# Editing a minibinder against Prp

The target was ribosomal processing cysteine protease Prp from Urinicoccus massiliensis.

Target sequence: MIQIDVYDVEGILTGFKAKGHAGNNQGEYDLVCAAVSILTQTCVESLHQVAGLAEKDIPYQMEDGFLSVKIDPATAEDKTIQIIFQTMVCGLEMIEKTARPYLKITGGKKC

Starting binder: MSKKEEFKEELREFMGDLLDELVDEQADEEAEVFDPDEFRENLGKLFEAAIERVAEKGVKAFV

A model of the two together, with the target as the first chain:
Amino acid sequence: MIQIDVYDVEGILTGFKAKGHAGNNQGEYDLVCAAVSILTQTCVESLHQVAGLAEKDIPYQMEDGFLSVKIDPATAEDKTIQIIFQTMVCGLEMIEKTARPYLKITGGKKC
Amino acid sequence: MSKKEEFKEELREFMGDLLDELVDEQADEEAEVFDPDEFRENLGKLFEAAIERVAEKGVKAFV
């Protein structure tokens, strides 16, 4: 199971922690794992590429089966950053609807 | 076509459908703030780059 915890401070999305593997035993071609990886990595990349944050202001940790990021709440209040996080959360919720029990999302409900 | 290439095509199709749904959802809520065509193009480029990276690792490509 992939577990994703979405962080917020008073409704302002500030980051997430994603960990685990889908566990559907598909080997190296797991569609759920791949789609989650794309959404979570694209979120982190978008903070730099779209919102213009310097990499030093995007403190993330990435390992096999683990990705986390948490940015300063005052920085996160930016509209573009909120849309970046909301897009990731919405995409993950769309996957969760069809991928139970392989994906579970807590916090940050957008859809 | 190899298994890897077949997976890339399946993944590309899945992410494309997801992108379409995301564009529709954001256009309904944030149309005043975002140009939907620009949003789709930017997100699509990032998805494509990530698809290539994820497929090369193969595996439990969660990051």
């Amino acid at each position: 199971m992939i577990q994703i915890d979405v962080y917020d401070v008073e409704g302002i999305l500030t980051g997430f922690k994603a960990k685990g593997h889908a566990g559907n035993n598909q080997g190296e071609y797991d569609l759920v794992c791949a789609a989650v990886s794309i959404l979570t990595q694209t979120c982190v990349e978008s903070l730099h590429q779209v919102a213009g944050l310097a990499e030093k202001d995007i403190p993330y940790q990435m390992e096999d089966g683990f990705l986390s990021v948490k940015i300063d709440p005052a920085t996160a209040e930016d509209k573009t950053i909120q849309i970046i996080f909301q897009t990731m959360v919405c995409g993950l919720e769309m996957i969760e609807k069809t991928a139970r029990p392989y994906l579970k999302i807590t916090g940050g409900k957008k859809c | 076509m190899s298994k890897k290439e077949e997976f890339k095509e399946e993944l590309r199709e899945f992410m494309g459908d997801l992108l379409d749904e995301l564009v529709d959802e954001q256009a309904d809520e944030e149309a005043e703030v975002f140009d939907p065509d620009e949003f789709r193009e930017n997100l699509g480029k990032l998805f494509e780059a990530a698809i290539e990276r994820v497929a090369e690792k193969g595996v439990k490509a969660f990051v």

All structures and binding effects here were computed, not measured.

## 1. L22->F, F34->L, F62->I

Binder L22 lay against target T87, C90 and M94, and F34 grazed I83. Loop residue F62 nestled among the target's A18, V36, S37, G65 and F66. The predicted effect on binding was strongly unfavorable.

F22 lost M94, while L34 settled against I83. I62 kept a backbone hydrogen bond to G65 but traded the ring's packing for contact with L67. The shorter, branched side chain may have underfilled that pocket.

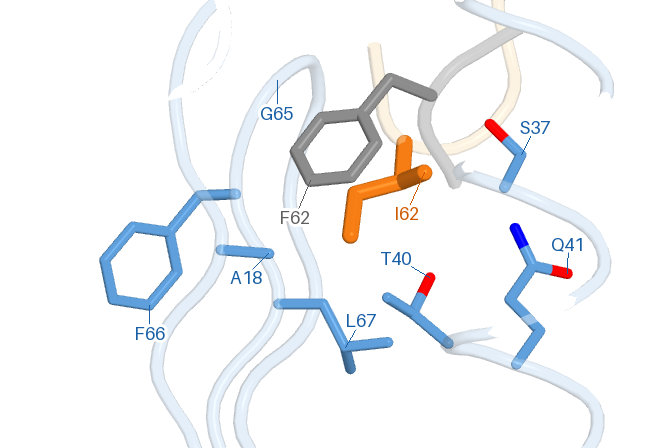
F62->I near target A18, S37, G65, F66 and L67, with the old side chain gray, the new one orange and the target blue. Each close-up shows one of several predicted models, with close polar atoms joined by dashes; the text counts only contacts that most of the models share.

## 2. M15->L, F62->T

Binder M15, in the first helix, touched target A35, I38 and L39, while F62 filled its pocket. As for this pair, the binder was predicted to hold on far more loosely.

L15 reached only I38, and T62 retained just a backbone hydrogen bond to target S37. Both edits gave up nonpolar contact, so either could have been responsible.

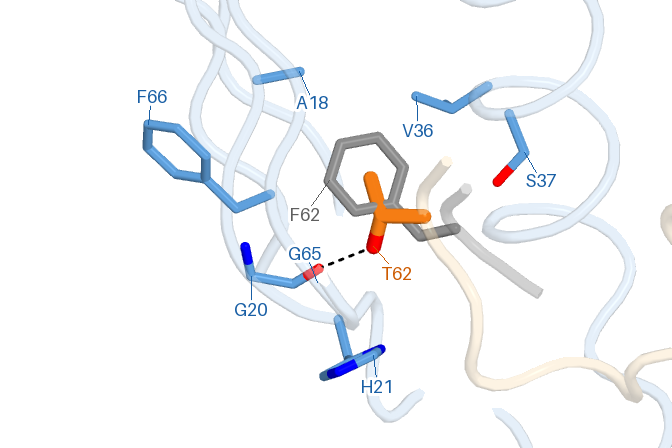
F62->T near target A18, V36, S37, G65 and F66.

## 3. K4->R, A50->Q

Binder K4 rested on target Y29, and A50, in the second helix, on I38. This variant was a stronger predicted binder than the starting design, and both edits were carried forward.

R4 only brushed Y29. Q50 kept I38 and added a hydrogen bond to target E45. A longer side chain reaching a polar partner seems the likelier explanation, though neither edit was tested alone.

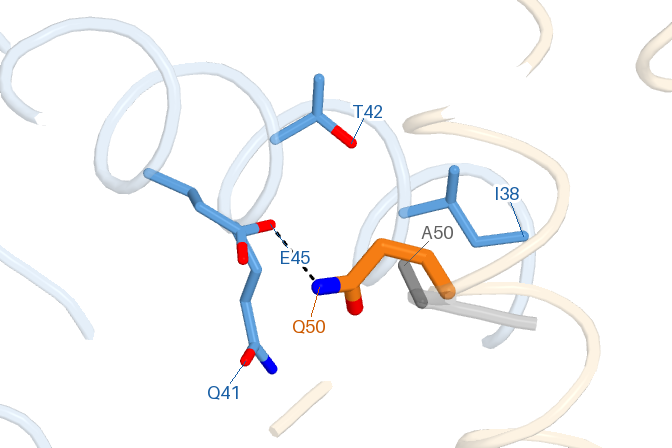
A50->Q beside target I38, Q41, T42 and E45.

## 4. L18->S, R53->S, V59->N

Binder L18 sat among target L39, G91, M94 and I95, R53 hydrogen-bonded to S37, and V59 covered C33 and A34. I'd call this set a big loser for predicted binding.

No reliable complex emerged, so the new contacts were unknown. Replacing a well-surrounded leucine with small, polar serine was a plausible cause, but only one of several.

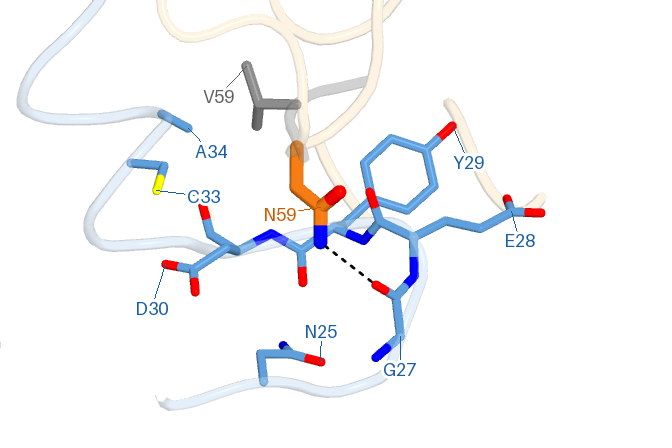
V59->N near target E28, C33 and A34.

## 5. L11->E, M15->V

Binder L11 touched target L31, A34 and I38, with M15 a turn away against A35 and I38. Put simply, these edits were expected to make the binder stick much less tightly.

Its position on the target became uncertain. Glutamate probably put a charge on a greasy surface, while valine has less reach than methionine and suits helices less well.

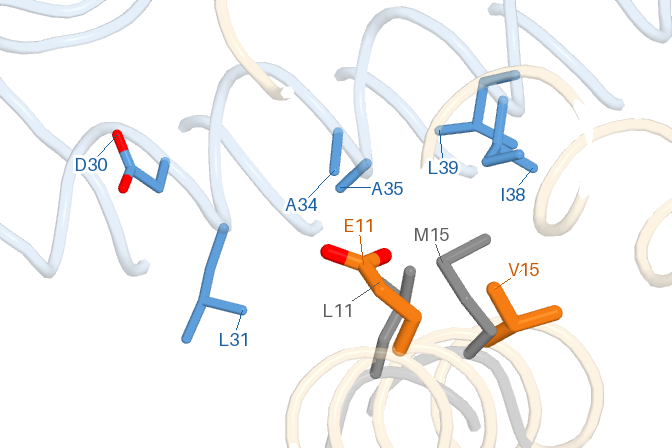
L11->E and M15->V facing target L31, A34, A35 and I38.

## 6. L22->F, R53->F, F62->R

Binder L22 contacted target T87, C90, G91 and M94, R53 bonded to S37, and F62 occupied the pocket around A18 and V36. The computed effect was heavily unfavorable.

There was no trustworthy structure to inspect. Arginine seems ill-suited to that largely nonpolar pocket, and phenylalanine at 53 could not have supplied the side-chain hydrogen bond.

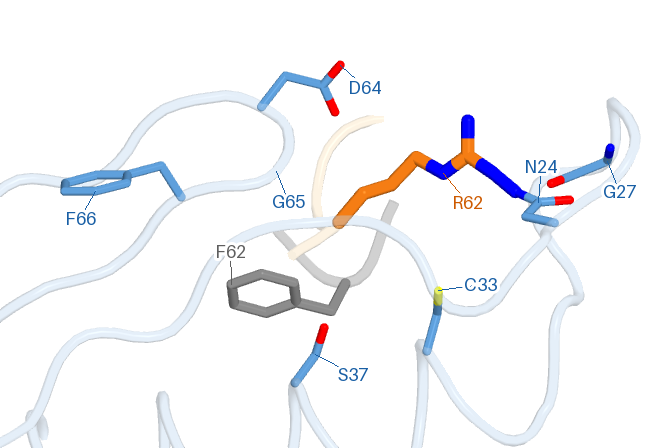
F62->R near target C33, S37, G65 and F66.

## 7. L22->R, E30->D

Binder L22 covered the target patch around C90, and E30 formed a salt bridge with target K79. With these edits, modelled binding was looser than for the best design so far.

R22 hydrogen-bonded to T87 and still touched C90, but lost G91 and M94. The shorter D30 no longer held K79. The new bond apparently did not make up for those losses.

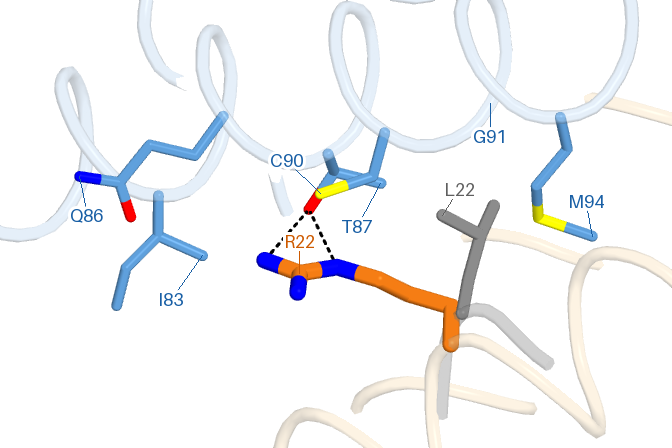
L22->R beside target T87, C90, G91 and M94.

## 8. R4->Y, V63->H

Binder R4 skimmed target Y29, and the terminal V63 touched target M62. This variant was a much weaker binder in the prediction.

Y4 found no lasting partner. H63 made hydrogen bonds with target H21 and the G27 backbone, while binder F62 lost L67. The tail may have shifted, but these contacts do not explain so large a drop.

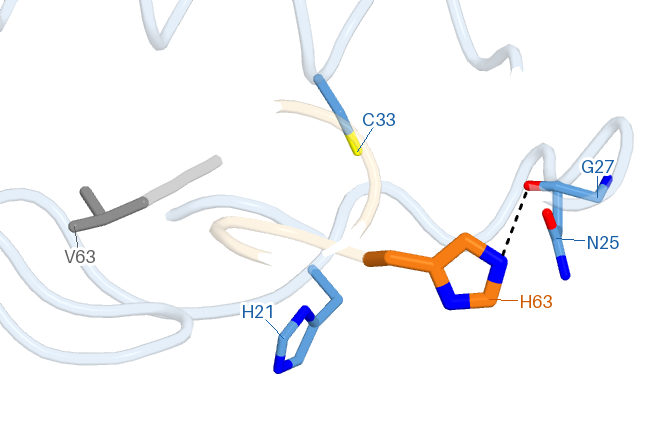
V63->H near target H21 and G27, with the old binder overlaid on the new pose.

## 9. E25->R, E30->A, A61->S

Binder E25 touched target C90, E30 paired with K79, and A61 lightly met H21, C33, D64 and G65. I'd call this combination a predicted winner over the best design so far, and all three edits were kept.

R25 stretched across C90, M94 and C111, despite the like charge of target K97 nearby. A30 and S61 made only glancing contacts. Binder E32 took over the K79 salt bridge, and F34 gained target V50 and T80. Broader packing with the bridge preserved may explain the gain, though no single edit can be credited.

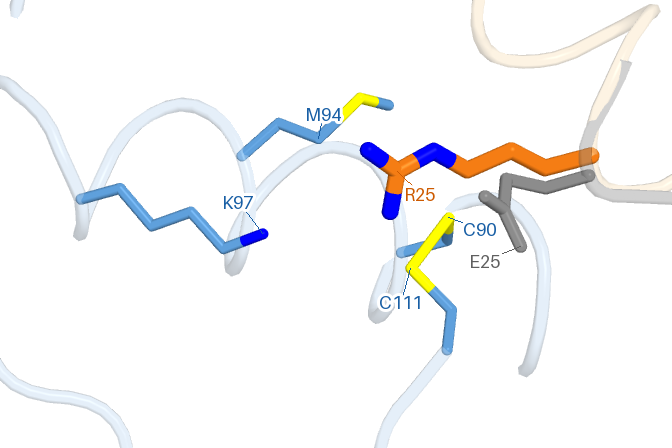
E25->R among target C90, M94, K97 and C111.

## 10. L22->D, E32->G, K60->Y

Binder L22 lay on its usual patch, E32 now held target K79, and K60 had no regular partner. In short, the edited binder was predicted to stick far less well.

D22 hydrogen-bonded to the target's G91 backbone, G32 lost the salt bridge, and Y60 met G27 and E28. Burying an acid and loosening the helix with glycine probably outweighed the additions.

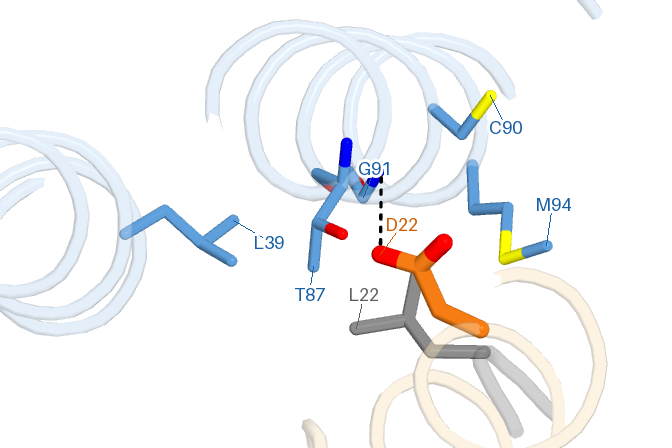
L22->D beside target T87, C90, G91 and M94.

## 11. K3->I, F14->W, R25->L

Binder K3 touched target Y29, F14 touched L31, A35 and I95, and R25 spanned C90, M94 and C111. The predicted effect was essentially nil, and the edits were not kept.

I3 stayed on Y29, and W14 added target V32. L25 lost M94 but removed the like-charge pairing with K97. There appeared to be room for a larger ring at 14, although gains and losses may have cancelled.

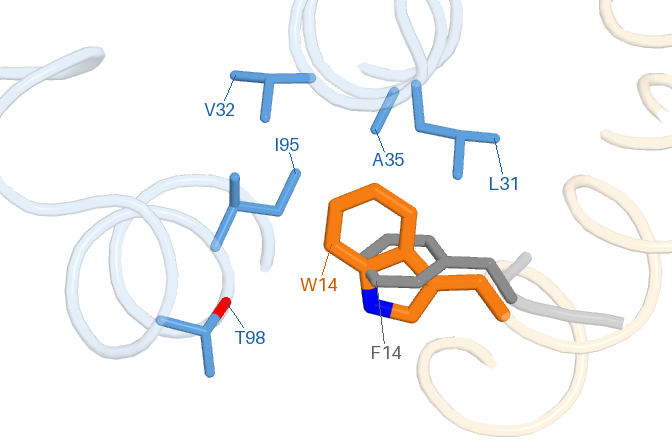
F14->W among target L31, V32, A35 and I95.

## 12. F7->S, K60->M, S61->E

Binder F7 lay across target Y29, D30, L31 and A34. K60 had no stable contact, and S61 grazed D64. Here the binder was expected to grip more loosely than the best design so far.

S7 lost the ring's contacts, and binder K3 and R4 also let go of Y29. M60 and E61 scarcely met the target. F7 had probably anchored that end of the helix.

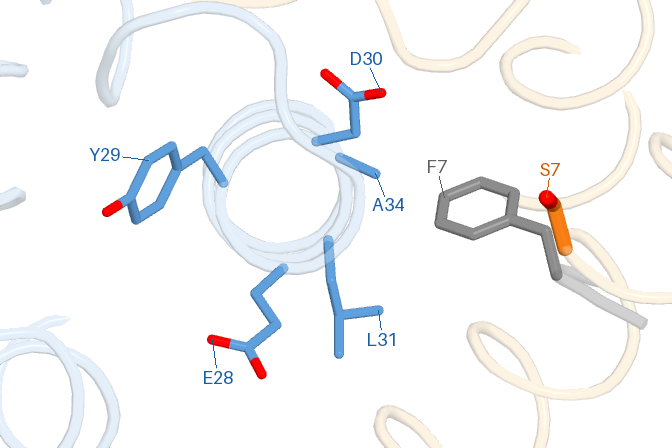
F7->S near target Y29, D30, L31 and A34.

## 13. L22->Q, Q26->G, V63->A

Binder L22 and Q26 both touched target T87, with L22 extending to M94, while V63 brushed G65. This variant was computed to be a far weaker binder.

Q22 retained only C90, G26 made no persistent contact, and neighboring R25 lost C90 and M94. A63 gained target C33 and a backbone hydrogen bond to H21, apparently too little to offset the thinner packing along the helix.

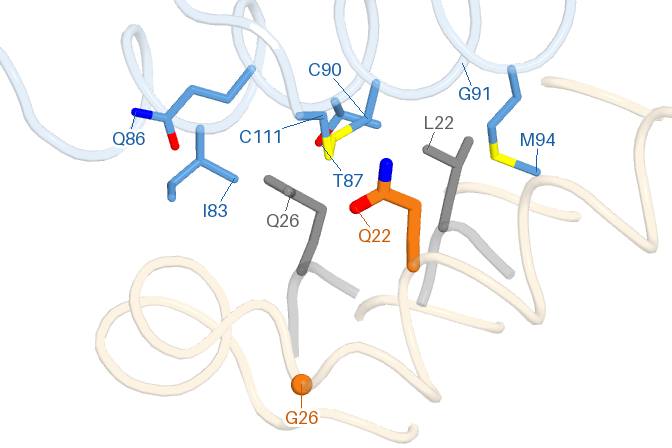
L22->Q and Q26->G facing target T87, C90, G91 and M94.

## 14. V54->I, V59->Q, F62->M

Binder V54 touched target A34, V59 touched C33 and A34, and F62 sat against A18, V36, S37, F66 and L67. I'd call this set neutral for predicted binding, and it was not adopted.

I54 added I38, and Q59 kept valine's contacts while forming a backbone bond with E28. M62 preserved most pocket contacts, reached I2 and made backbone hydrogen bonds with G20 and S37. Long, flexible and nonpolar, methionine seemed able to stand in for the ring.

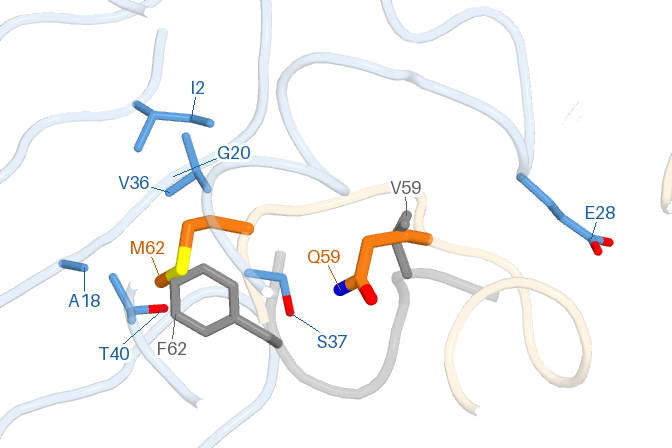
F62->M and V59->Q near target I2, A18, G20, E28 and V36, with the old binder overlaid on the new pose.

## 15. E29->L, A49->K

Binder E29 only skirted target K79, I83, Q86 and K109, and A49 had no consistent partner. Simply put, the binder was predicted to stick about as before, so neither edit was retained.

L29 leaned on Q86, and K49 formed a salt bridge with target E45. Elsewhere, binder L18 lost G91 and F34 lost T80. Contacts added at the rim may have been too exposed to contribute much.

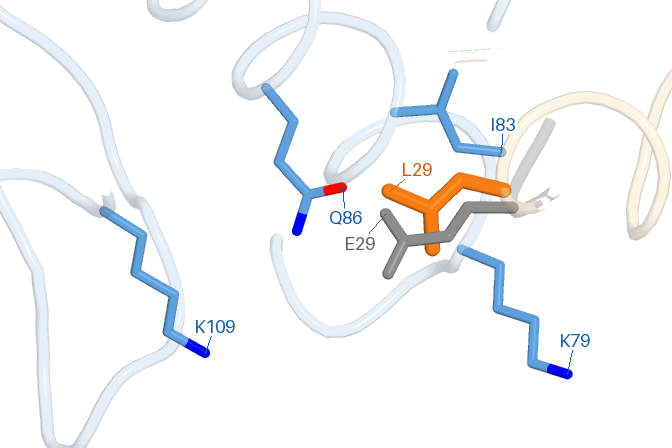
E29->L near target K79, I83, Q86 and K109.

## 16. F7->V, L22->K

Binder F7 covered the target patch from Y29 to A34, and L22 the one from T87 to M94. The modelled effect on binding was sharply unfavorable.

The binder could not be placed with confidence. Shrinking one hydrophobic contact and putting a charge into the other probably undermined the helix at both sites.

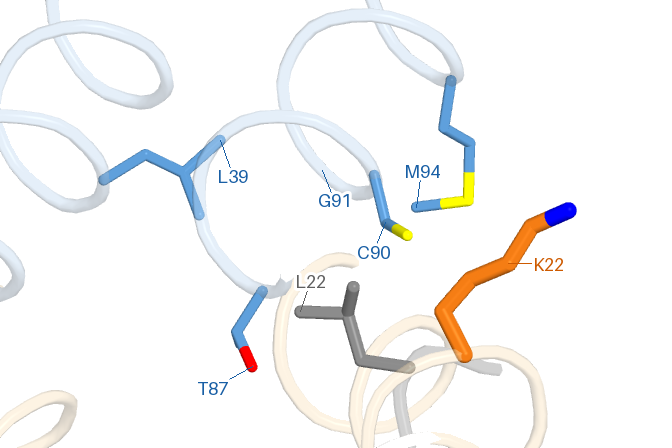
L22->K near target T87, C90, G91 and M94.

## What this target wants from a binder

The best design came from variant 9 and carried K4->R, E25->R, E30->A, A50->Q and A61->S. It was predicted to bind far better than the start, with a confidently modelled interface.

Final binder: MSKREEFKEELREFMGDLLDELVDRQADEAAEVFDPDEFRENLGKLFEAQIERVAEKGVKSFV

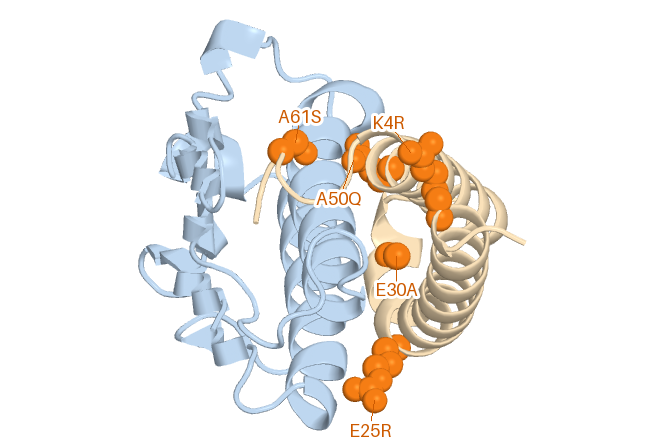
The whole final complex, with the target pale blue, the binder pale orange and side chains that differ from the start as orange spheres.

The predictions favored a hydrophobic stripe on the binder's first helix, formed by F7, L11, F14, M15, L18 and L22, against the target's L31 to L39 and T87 to I95 surfaces. Position 7 seemed to need a large side chain, and 14 accepted either phenylalanine or tryptophan. Every variant that replaced L22 fared worse, though always with other edits present. Binder L46, F47 and V54 extended the nonpolar face along the second helix, and loop position 62 favored phenylalanine or methionine.

Around that core, the favored design had long polar side chains, R25 over target C90 and M94 and Q50 beside I38, plus an acid within reach of target K79. The predictions argued against shrinking the core residues, putting charges among them, or introducing glycine into the first helix. Variants that gained hydrogen bonds while giving up core packing were predicted to bind less well.